# Mutations in an antibody Fv against a DUF5615 protein

The target is a DUF5615 domain-containing protein from the Terrabacteria group: MTRDNHEFTALYIKLYFDEDVSRKIMVNLRNRGYNVLHACEAEMLEKEDHEQLEFAIGQGRTVVTHNRDDFKELHKQYLDSERGHYGIIIAKRRRDNEIVIAKLLDLLNKVTASEIKSQLRYL

The starting VH and VL, each numbered sequentially: VH: QVQLVQSGAEVKKPGASVKVSCKASGYTNFIYVINWMRQAPGQGLEWMGWILERSGDTTYADKFQGRVTFTLDTSISTAYMELSRLRSDDTAVYYCARAKLGQPGIIHYWGQGTLVTVSS VL: DVVMTQSPLSLPVTLGQPASISCRSSQSLLDDNGITYLHWYLQKPGQSPQLLIYLVSNRASGVPDRFSGSGSGTDFTLKISRVEAEDVGVYYCMQSLDLPFTFGQGTKLEIK

The two are predicted to dock like this:
């Protein structure tokens, strides 16, 4: 039985990390109570970027990726074809995971699911 | 750093309305979900619904739909709960409480409570 | 609505002894992504509720490590390893998986 409630689904961002984003960041956010799924958990390792985005759409999730160029192009293609998504976050690669965690926490507490829908954000 | 201060106790007659205020102190850029709960004397806690700080979007528990209204005055950092057509079984302490947007069910900050007594 | 059932409802405890409170939900609190939405609050006499434990086992900031939470699915437990006088109050479990959010009936902990 799905636990999706329309008011819940519209309220807060649910994240999907592609394979380039550290699992340690996912574990940290999940332990704090944020809804995060990683490509390794969804058996989506080694899938193409468009497949990652389509999976996230099917889950109602916002993609987090380090792959700027490919996901920026995908975002443009989806807008041009009038197809939506639940948001794409391009995070800069950082040596210290704590920097990425802090930036994600800040965004998760300032931006609603509705506000990030079909948007591209940079961290 | 964040405190929620509620308005004072009220005594009402059946059929009246009550409006409880909940003022937040301390500025933050975060969006909060403001939950409202009540606790009848000697009883447990009951969730009434919430209001989203930025947008004012509301969700009401079905039990209160049609009788309760949540509003915001962002200029003074204050949320309001108005309950109409009061009955004696609405006698309770009413709480506002804040959760962070990304964790709407993890409620860190509670107001001090407002006793509303409904009697003939 | 998800029904939350606590046991016992009254818990007299000798100072310094352990205490254990059970909470059972009418349906699983586990979501599709492996997160379990069960929390514990303490309402001390004359005070508002305070968050103790979130997501089954995480202590809120400032909560002493003598408090621990465990459980899964529909069965959850709050344990206090050594009860202190300041632990007196009513303990509530709460689910936030589905709306409306629902609380257990409360467990009143008292020192014998």
């Amino acid at each position: 039985m799905t636990r999706d409630n329309h008011e819940f689904t519209a309220l807060y961002i649910k994240l999907y990390f592609d394979e380039d984003v550290s699992r340690k960041i996912m574990v940290n956010l999940r332990n704090r109570g944020y809804n995060v799924l990683h490509a390794c958990e969804a058996e989506m390792l080694e899938k193409e970027d468009h497949e990652q985005l389509e999976f996230a759409i099917g889950q109602g999730r916002t993609v987090v990726t380090h792959n700027r160029d490919d996901f920026k192009e995908l975002h443009k293609q989806y807008l041009d074809s009038e197809r939506g998504h639940y948001g794409i976050i391009i995070a800069k690669r950082r040596r210290d995971n704590e920097i990425v965690i802090a930036k994600l926490l800040d965004l998760l507490n300032k931006v609603t699911a509705s506000e990030i829908k079909s948007q591209l954000r940079y961290l | 750093q964040v405190q929620l201060v509620q308005s004072g106790a009220e005594v009402k007659k059946p059929g009246a309305s009550v409006k409880v205020s909940c003022k937040a102190s301390g500025y933050t850029n975060f969006i909060y979900v403001i939950n409202w709960m009540r606790q009848a004397p000697g009883q447990g806690l009951e969730w009434m619904g919430w209001i989203l700080e930025r947008s004012g979007d509301t969700t009401y528990a079905d039990k209160f739909q049609g009788r309760v209204t949540f509003t915001l005055d962002t200029s003074i950092s204050t949320a309001y709960m108005e309950l109409s057509r009061l009955r004696s079984d609405d006698t309770a302490v009413y709480y506002c409480a804040r959760a962070k947007l990304g964790q709407p069910g993890i409620i860190h900050y509670w107001g001090q409570g407002t006793l509303v007594t409904v009697s003939s | 609505d998800v029904v939350m059932t606590q046991s016992p409802l009254s818990l007299p405890v000798t100072l310094g002894q352990p205490a254990s409170i059970s909470c059972r939900s009418s349906q699983s609190l586990l979501d599709d992504n492996g997160i379990t939405y069960l929390h514990w609050y303490l309402q001390k006499p004359g005070q508002s509720p305070q968050l103790l434990i979130y997501l089954v086992s995480n202590r809120a900031s400032g909560v002493p490590d003598r408090f621990s939470g465990s459980g899964s699915g529909t069965d959850f437990t709050l344990k206090i390893s050594r009860v202190e006088a300041e632990d007196v109050g009513v303990y509530y479990c709460m689910q936030s998986l589905d709306l409306p959010f629902t609380f257990g009936q409360g467990t009143k902990l008292e020192i014998k």

All structures and outcomes here come from computational prediction rather than from an assay.

## VH I31N and G102M

VH I31 in CDR-H1 and G102 in CDR-H3 both hydrogen-bond through their backbones to target N109, and I31 also contacts target K110. The variant's predicted affinity falls sharply. No reliable pose emerges to show which mutation is responsible.

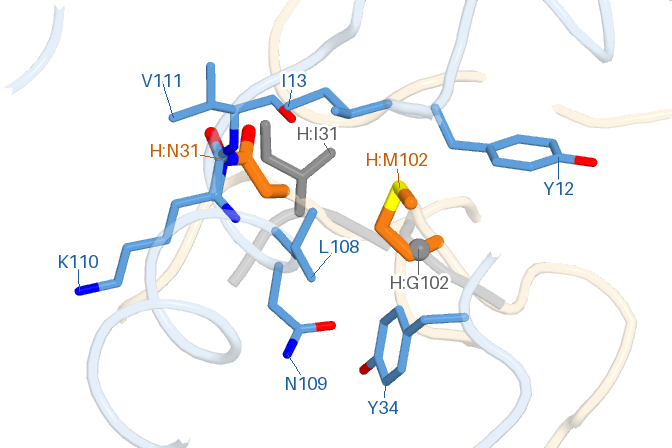
VH G102M and I31N near target Y12, N109 and K110, with old side chains gray, new ones orange and target residues blue. Each close-up shows one of several predicted models, with close polar atoms joined by dashes; the text follows the consensus of the predictions, so the two can differ.

## VH W50D and VL Q27E

VH W50 in CDR-H2 rests against target F8 and L11, while VL Q27 grazes target R3. Once both are mutated, the modelled interaction is severely undermined. The pose is uncertain, but aspartate probably suits this hydrophobic patch poorly.

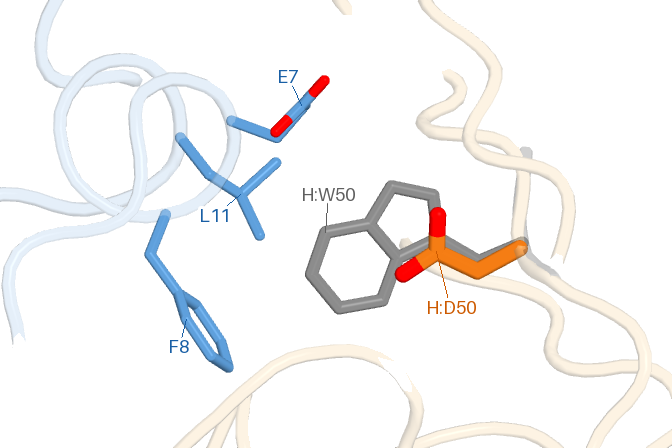
VH W50D, overlaid on the parent pose, beside target E7, F8 and L11.

## VH F30V and L52K

VH F30 lies against target N109 and K110, and VH L52 against target L11. The pair is predicted to be strongly affinity-reducing. Without a dependable structure, reduced nonpolar packing is only a possible cause.

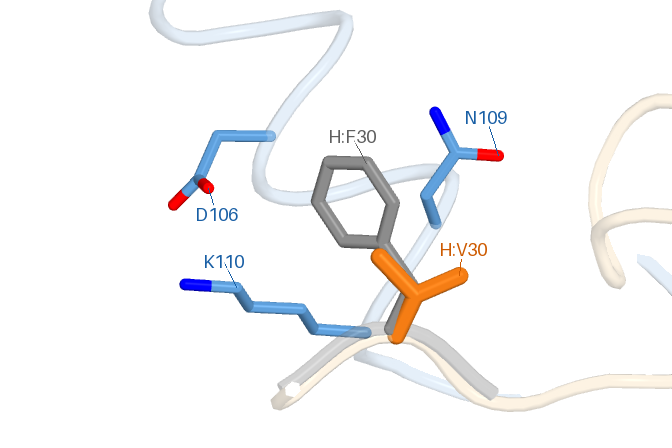
VH F30V near target D106, N109 and K110.

## VH G102M and VL N33E

VH G102 bonds to target N109, and VL N33 in CDR-L1 skims target R30, N35, L37 and R61. Computed affinity drops steeply, with no credible pose. A second loss involving G102M casts suspicion on methionine without isolating it.

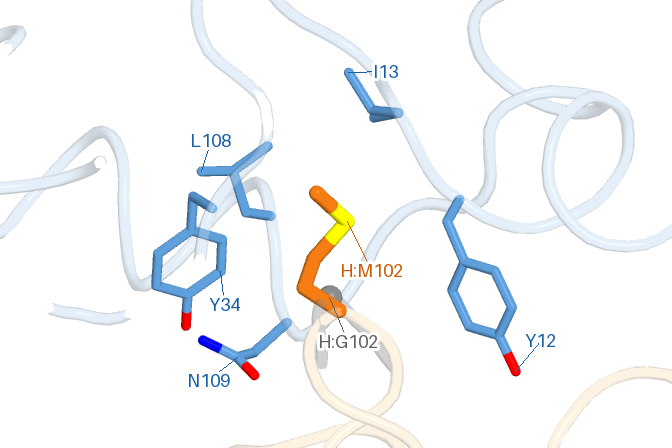
VH G102M near target Y12, Y34 and N109.

## VH I31S and VL N33W

VH I31 engages target N109 and K110, whereas VL N33 sits loosely near target N35. With these mutations, the predicted interaction is much weaker. The complex is too uncertain to reveal why.

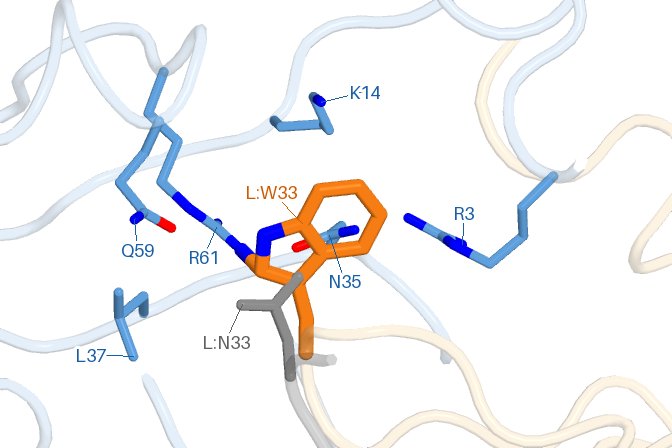
VL N33W near target N35, L37 and R61.

## VH G102W and Q103L

VH G102 bonds to target N109, while VH Q103 bonds to the target R32 backbone and contacts target Y34. The prediction classes this pair as strongly affinity-reducing. No pose is trustworthy, though tryptophan may crowd the loop and leucine cannot form side-chain hydrogen bonds.

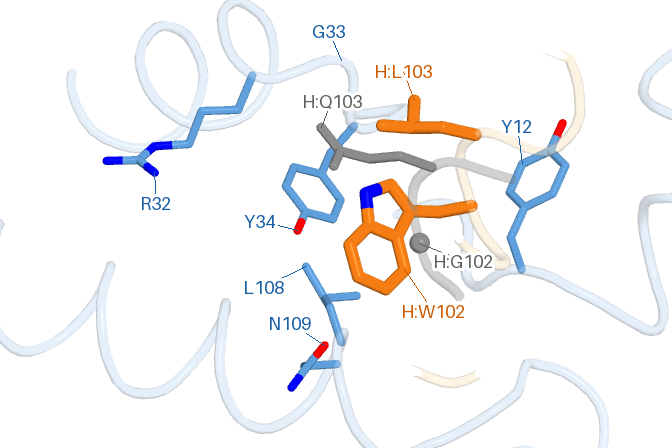
VH G102W and Q103L near target R32, Y34 and N109.

## VH R54K and L101T

VH R54 forms a salt bridge with target E115 and bonds to the target K110 backbone. VH L101 contacts target L11, N109, V111 and T112. The variant's expected affinity decreases greatly. Its pose is unresolved, but lysine may miss arginine's bonding geometry, and threonine offers less nonpolar surface.

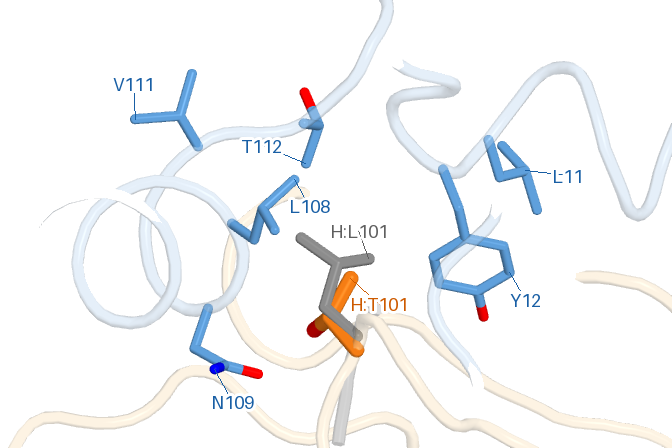
VH L101T near target L11, V111 and T112.

## VH G102H and VL F101A

The parent sequence is still the starting Fv, where VH G102 bonds to target N109 and VL F101 in CDR-L3 meets target F8. Once both are mutated, the modelled interaction is strengthened, and this variant becomes the parent sequence.

VH H102 nestles among target Y12, I13, Y34, L108 and T112, bonding to the target backbone at I13, L108 and V111. VL A101 has no stable contact, and VH K100 and L101 lose their packing against target N109. Histidine plausibly fills space while satisfying polar groups, although neither mutation is tested alone.

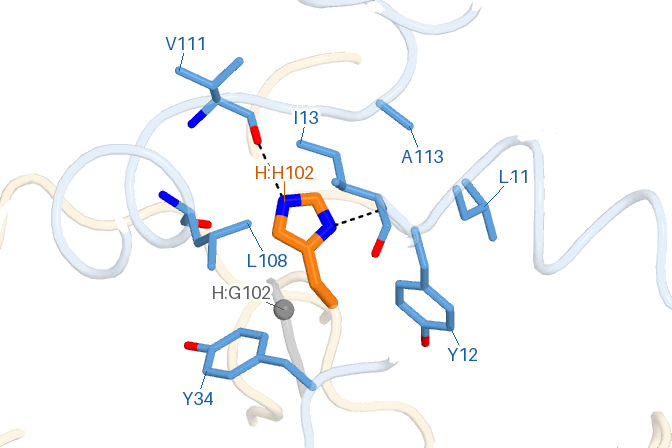
VH G102H among target Y12, I13, Y34, L108 and V111.

## VH H102W and Q103P

VH H102 holds those new backbone bonds, and VH Q103 engages target R32 and Y34. The change is predicted to be severely affinity-reducing. No convincing pose results, but tryptophan may be too large, and proline may distort the loop.

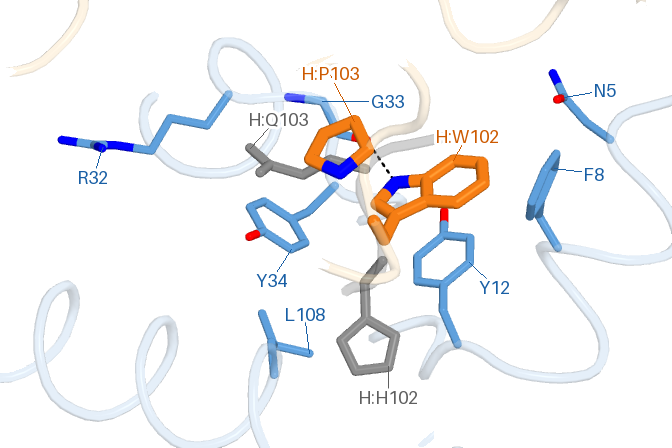
VH H102W and Q103P near target Y12, R32 and Y34.

## VL D31H and D98Q

VL D31 in CDR-L1 hydrogen-bonds to target N35, while VL D98 in CDR-L3 brushes target N5 and F8. Predicted affinity increases, and both mutations join the parent sequence. VL H31 now bonds to target D4 and E7, while VL Q98 remains peripheral. Removing negative charge probably suits this acidic stretch.

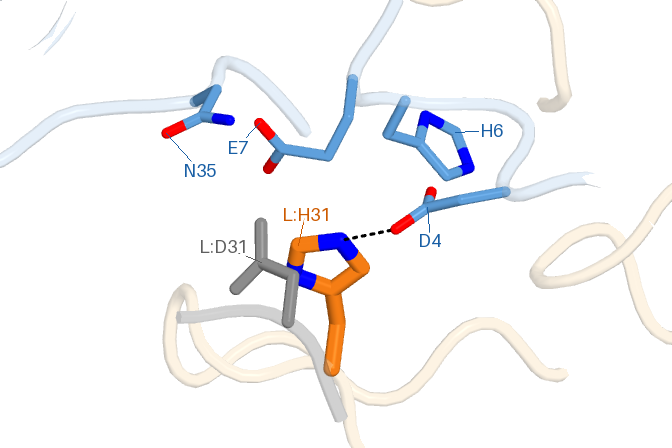
VL D31H with target D4, H6, E7 and N35.

## VH L52G and VL Y37R

VH L52 now only grazes target L11, and VL Y37 leans on target H6. With both replaced, the computed interaction is undermined. Glycine makes no lasting contact, and arginine merely skims target T9 and G33 to N35, so poorer packing may be responsible.

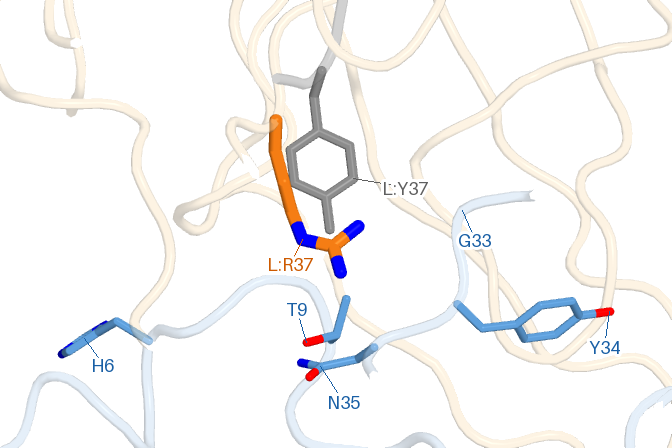
VL Y37R near target H6, T9 and Y34.

## VH F30S and Q103Y

VH F30 covers target N109 and K110, and VH Q103 engages target R32 and Y34. This pair is modelled as strongly affinity-reducing. In a shifted pose, tyrosine retains both partners, but serine hardly reaches target N109. Together with the F30V variant, this suggests that the phenyl ring matters.

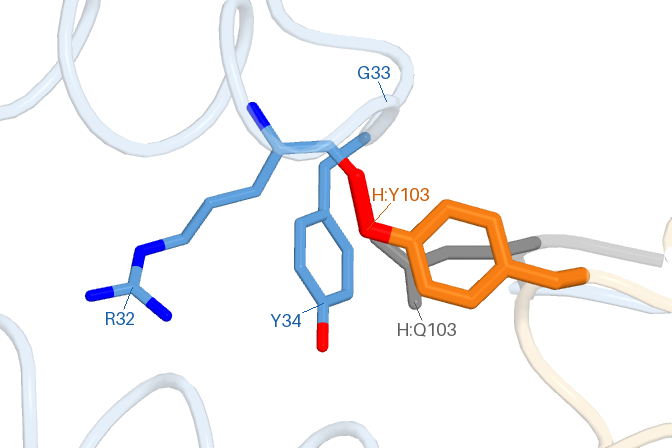
VH Q103Y beside target R32, G33 and Y34.

## VH I31S and P104N

VH I31 contacts target N109 and K110, and VH P104 in CDR-H3 meets target H6 and Y12. Predicted affinity decreases. Serine keeps the backbone bond and asparagine contacts target F8 and Y12, but the pose moves. VH positions 29 to 31 all lose packing against target K110, which may explain the decline.

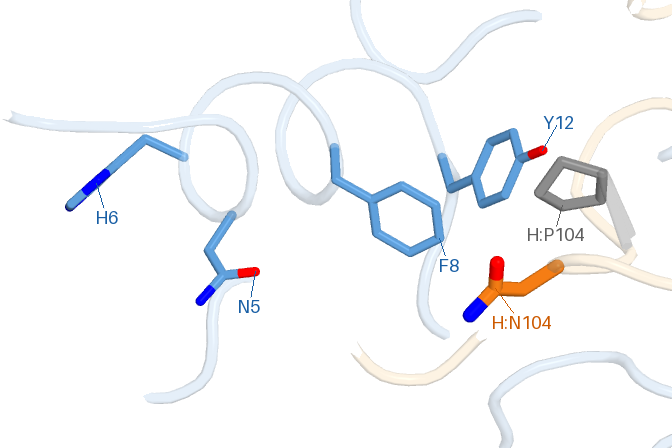
VH P104N near target H6, F8 and Y12.

## VH P104I and VL Y37S

Both original residues touch target H6, and the proline also meets target Y12. After mutation, the predicted interaction is roughly preserved, and the parent sequence stays unchanged. VH I104 contacts target T9 and forms a backbone bond with target G33, perhaps compensating for the disengaged VL S37.

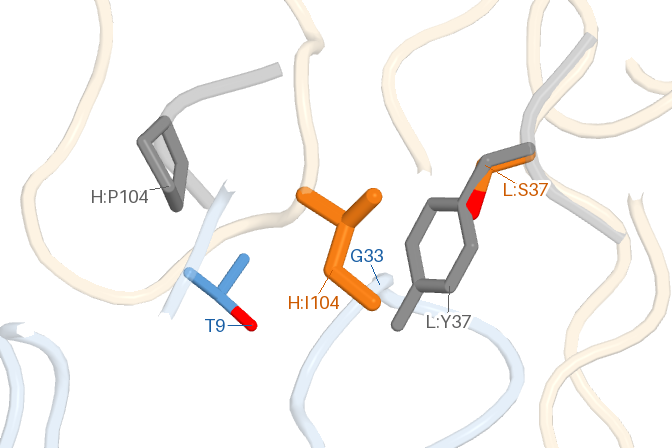
VH P104I and VL Y37S near target T9 and G33, with the parent overlaid on the new pose.

## VH V33Y and VL Y37N

VH V33 in CDR-H1 just reaches target Y12, while VL Y37 contacts target H6. The pair is computed to be strongly affinity-reducing. Tyrosine may be too bulky at VH 33, but no reliable pose supports this.

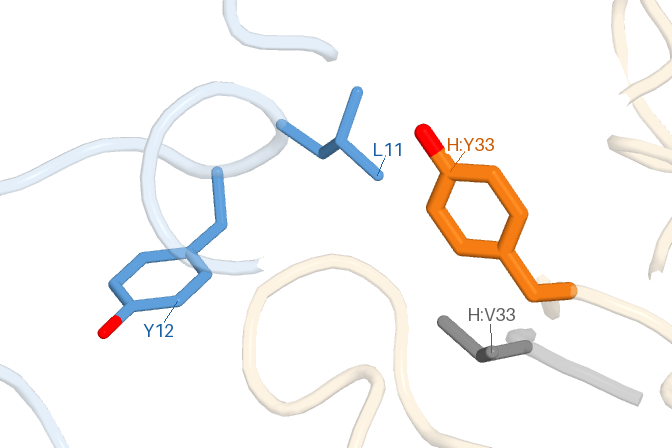
VH V33Y beside target L11 and Y12.

## VH V33L and E53N

VH V33 lightly touches target Y12, and VH E53 in CDR-H2 has no consistent partner. Predicted affinity increases, and both mutations are kept. As the pose shifts, VH L33 settles against target L11 and Y12, VH I31 gains packing with target N109 and T112, and framework VH W47 meets target F8. Leucine's longer reach is a plausible cause, though VH N53, still without stable contacts, could act indirectly.

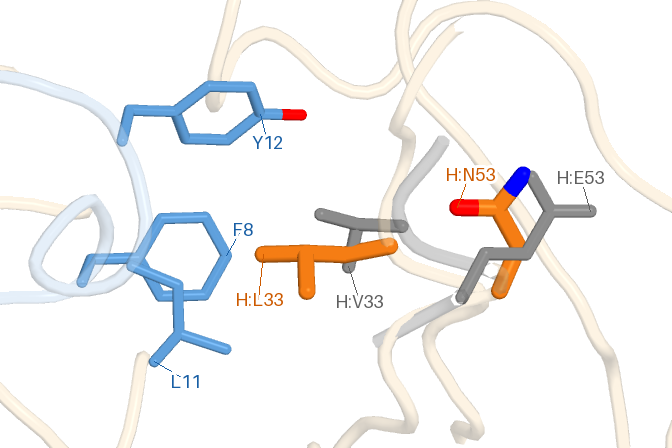
VH V33L and E53N with target F8, L11 and Y12.

## The resulting Fv and what the predictions favor

The best design carries VH V33L, E53N and G102H with VL D31H, D98Q and F101A: VH: QVQLVQSGAEVKKPGASVKVSCKASGYTNFIYLINWMRQAPGQGLEWMGWILNRSGDTTYADKFQGRVTFTLDTSISTAYMELSRLRSDDTAVYYCARAKLHQPGIIHYWGQGTLVTVSS VL: DVVMTQSPLSLPVTLGQPASISCRSSQSLLHDNGITYLHWYLQKPGQSPQLLIYLVSNRASGVPDRFSGSGSGTDFTLKISRVEAEDVGVYYCMQSLQLPATFGQGTKLEIK

Its predicted binding is far better than that of the starting Fv, with moderate confidence in the interface.

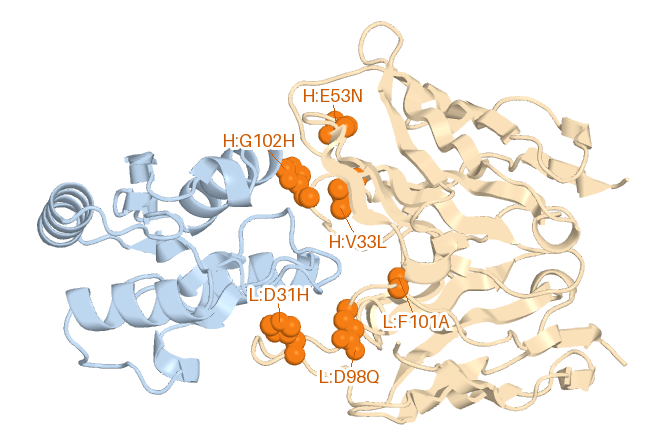
The final complex, with the target pale blue, the binder pale orange and mutated side chains as orange spheres.

The predictions favor nonpolar cover over target F8, L11 and Y12, supplied by VH L33, W47, W50 and L52 and by VL L99 and A101. Around target N109 and K110, they favor hydrophobic VH F30, I31 and L101, with VH R54 bridging to target E115. VH 102 appears to suit histidine, a compact polar ring, although its partners depend on the pose and are target L105 and N109 in the final model. Polar VL H31 and N33 hydrogen-bond to target E7 and N35, respectively, and less negative charge seems preferable near the target's N-terminus. VH 104 appears to accept proline or isoleucine.

The predictions disfavor smaller residues at VH 30, polar ones at VH 31, charge at VH 50 or 52, tyrosine at VH 33, methionine or tryptophan at VH 102, and the tested replacements of VH Q103. Because every variant pairs two mutations, each single-position preference remains an inference.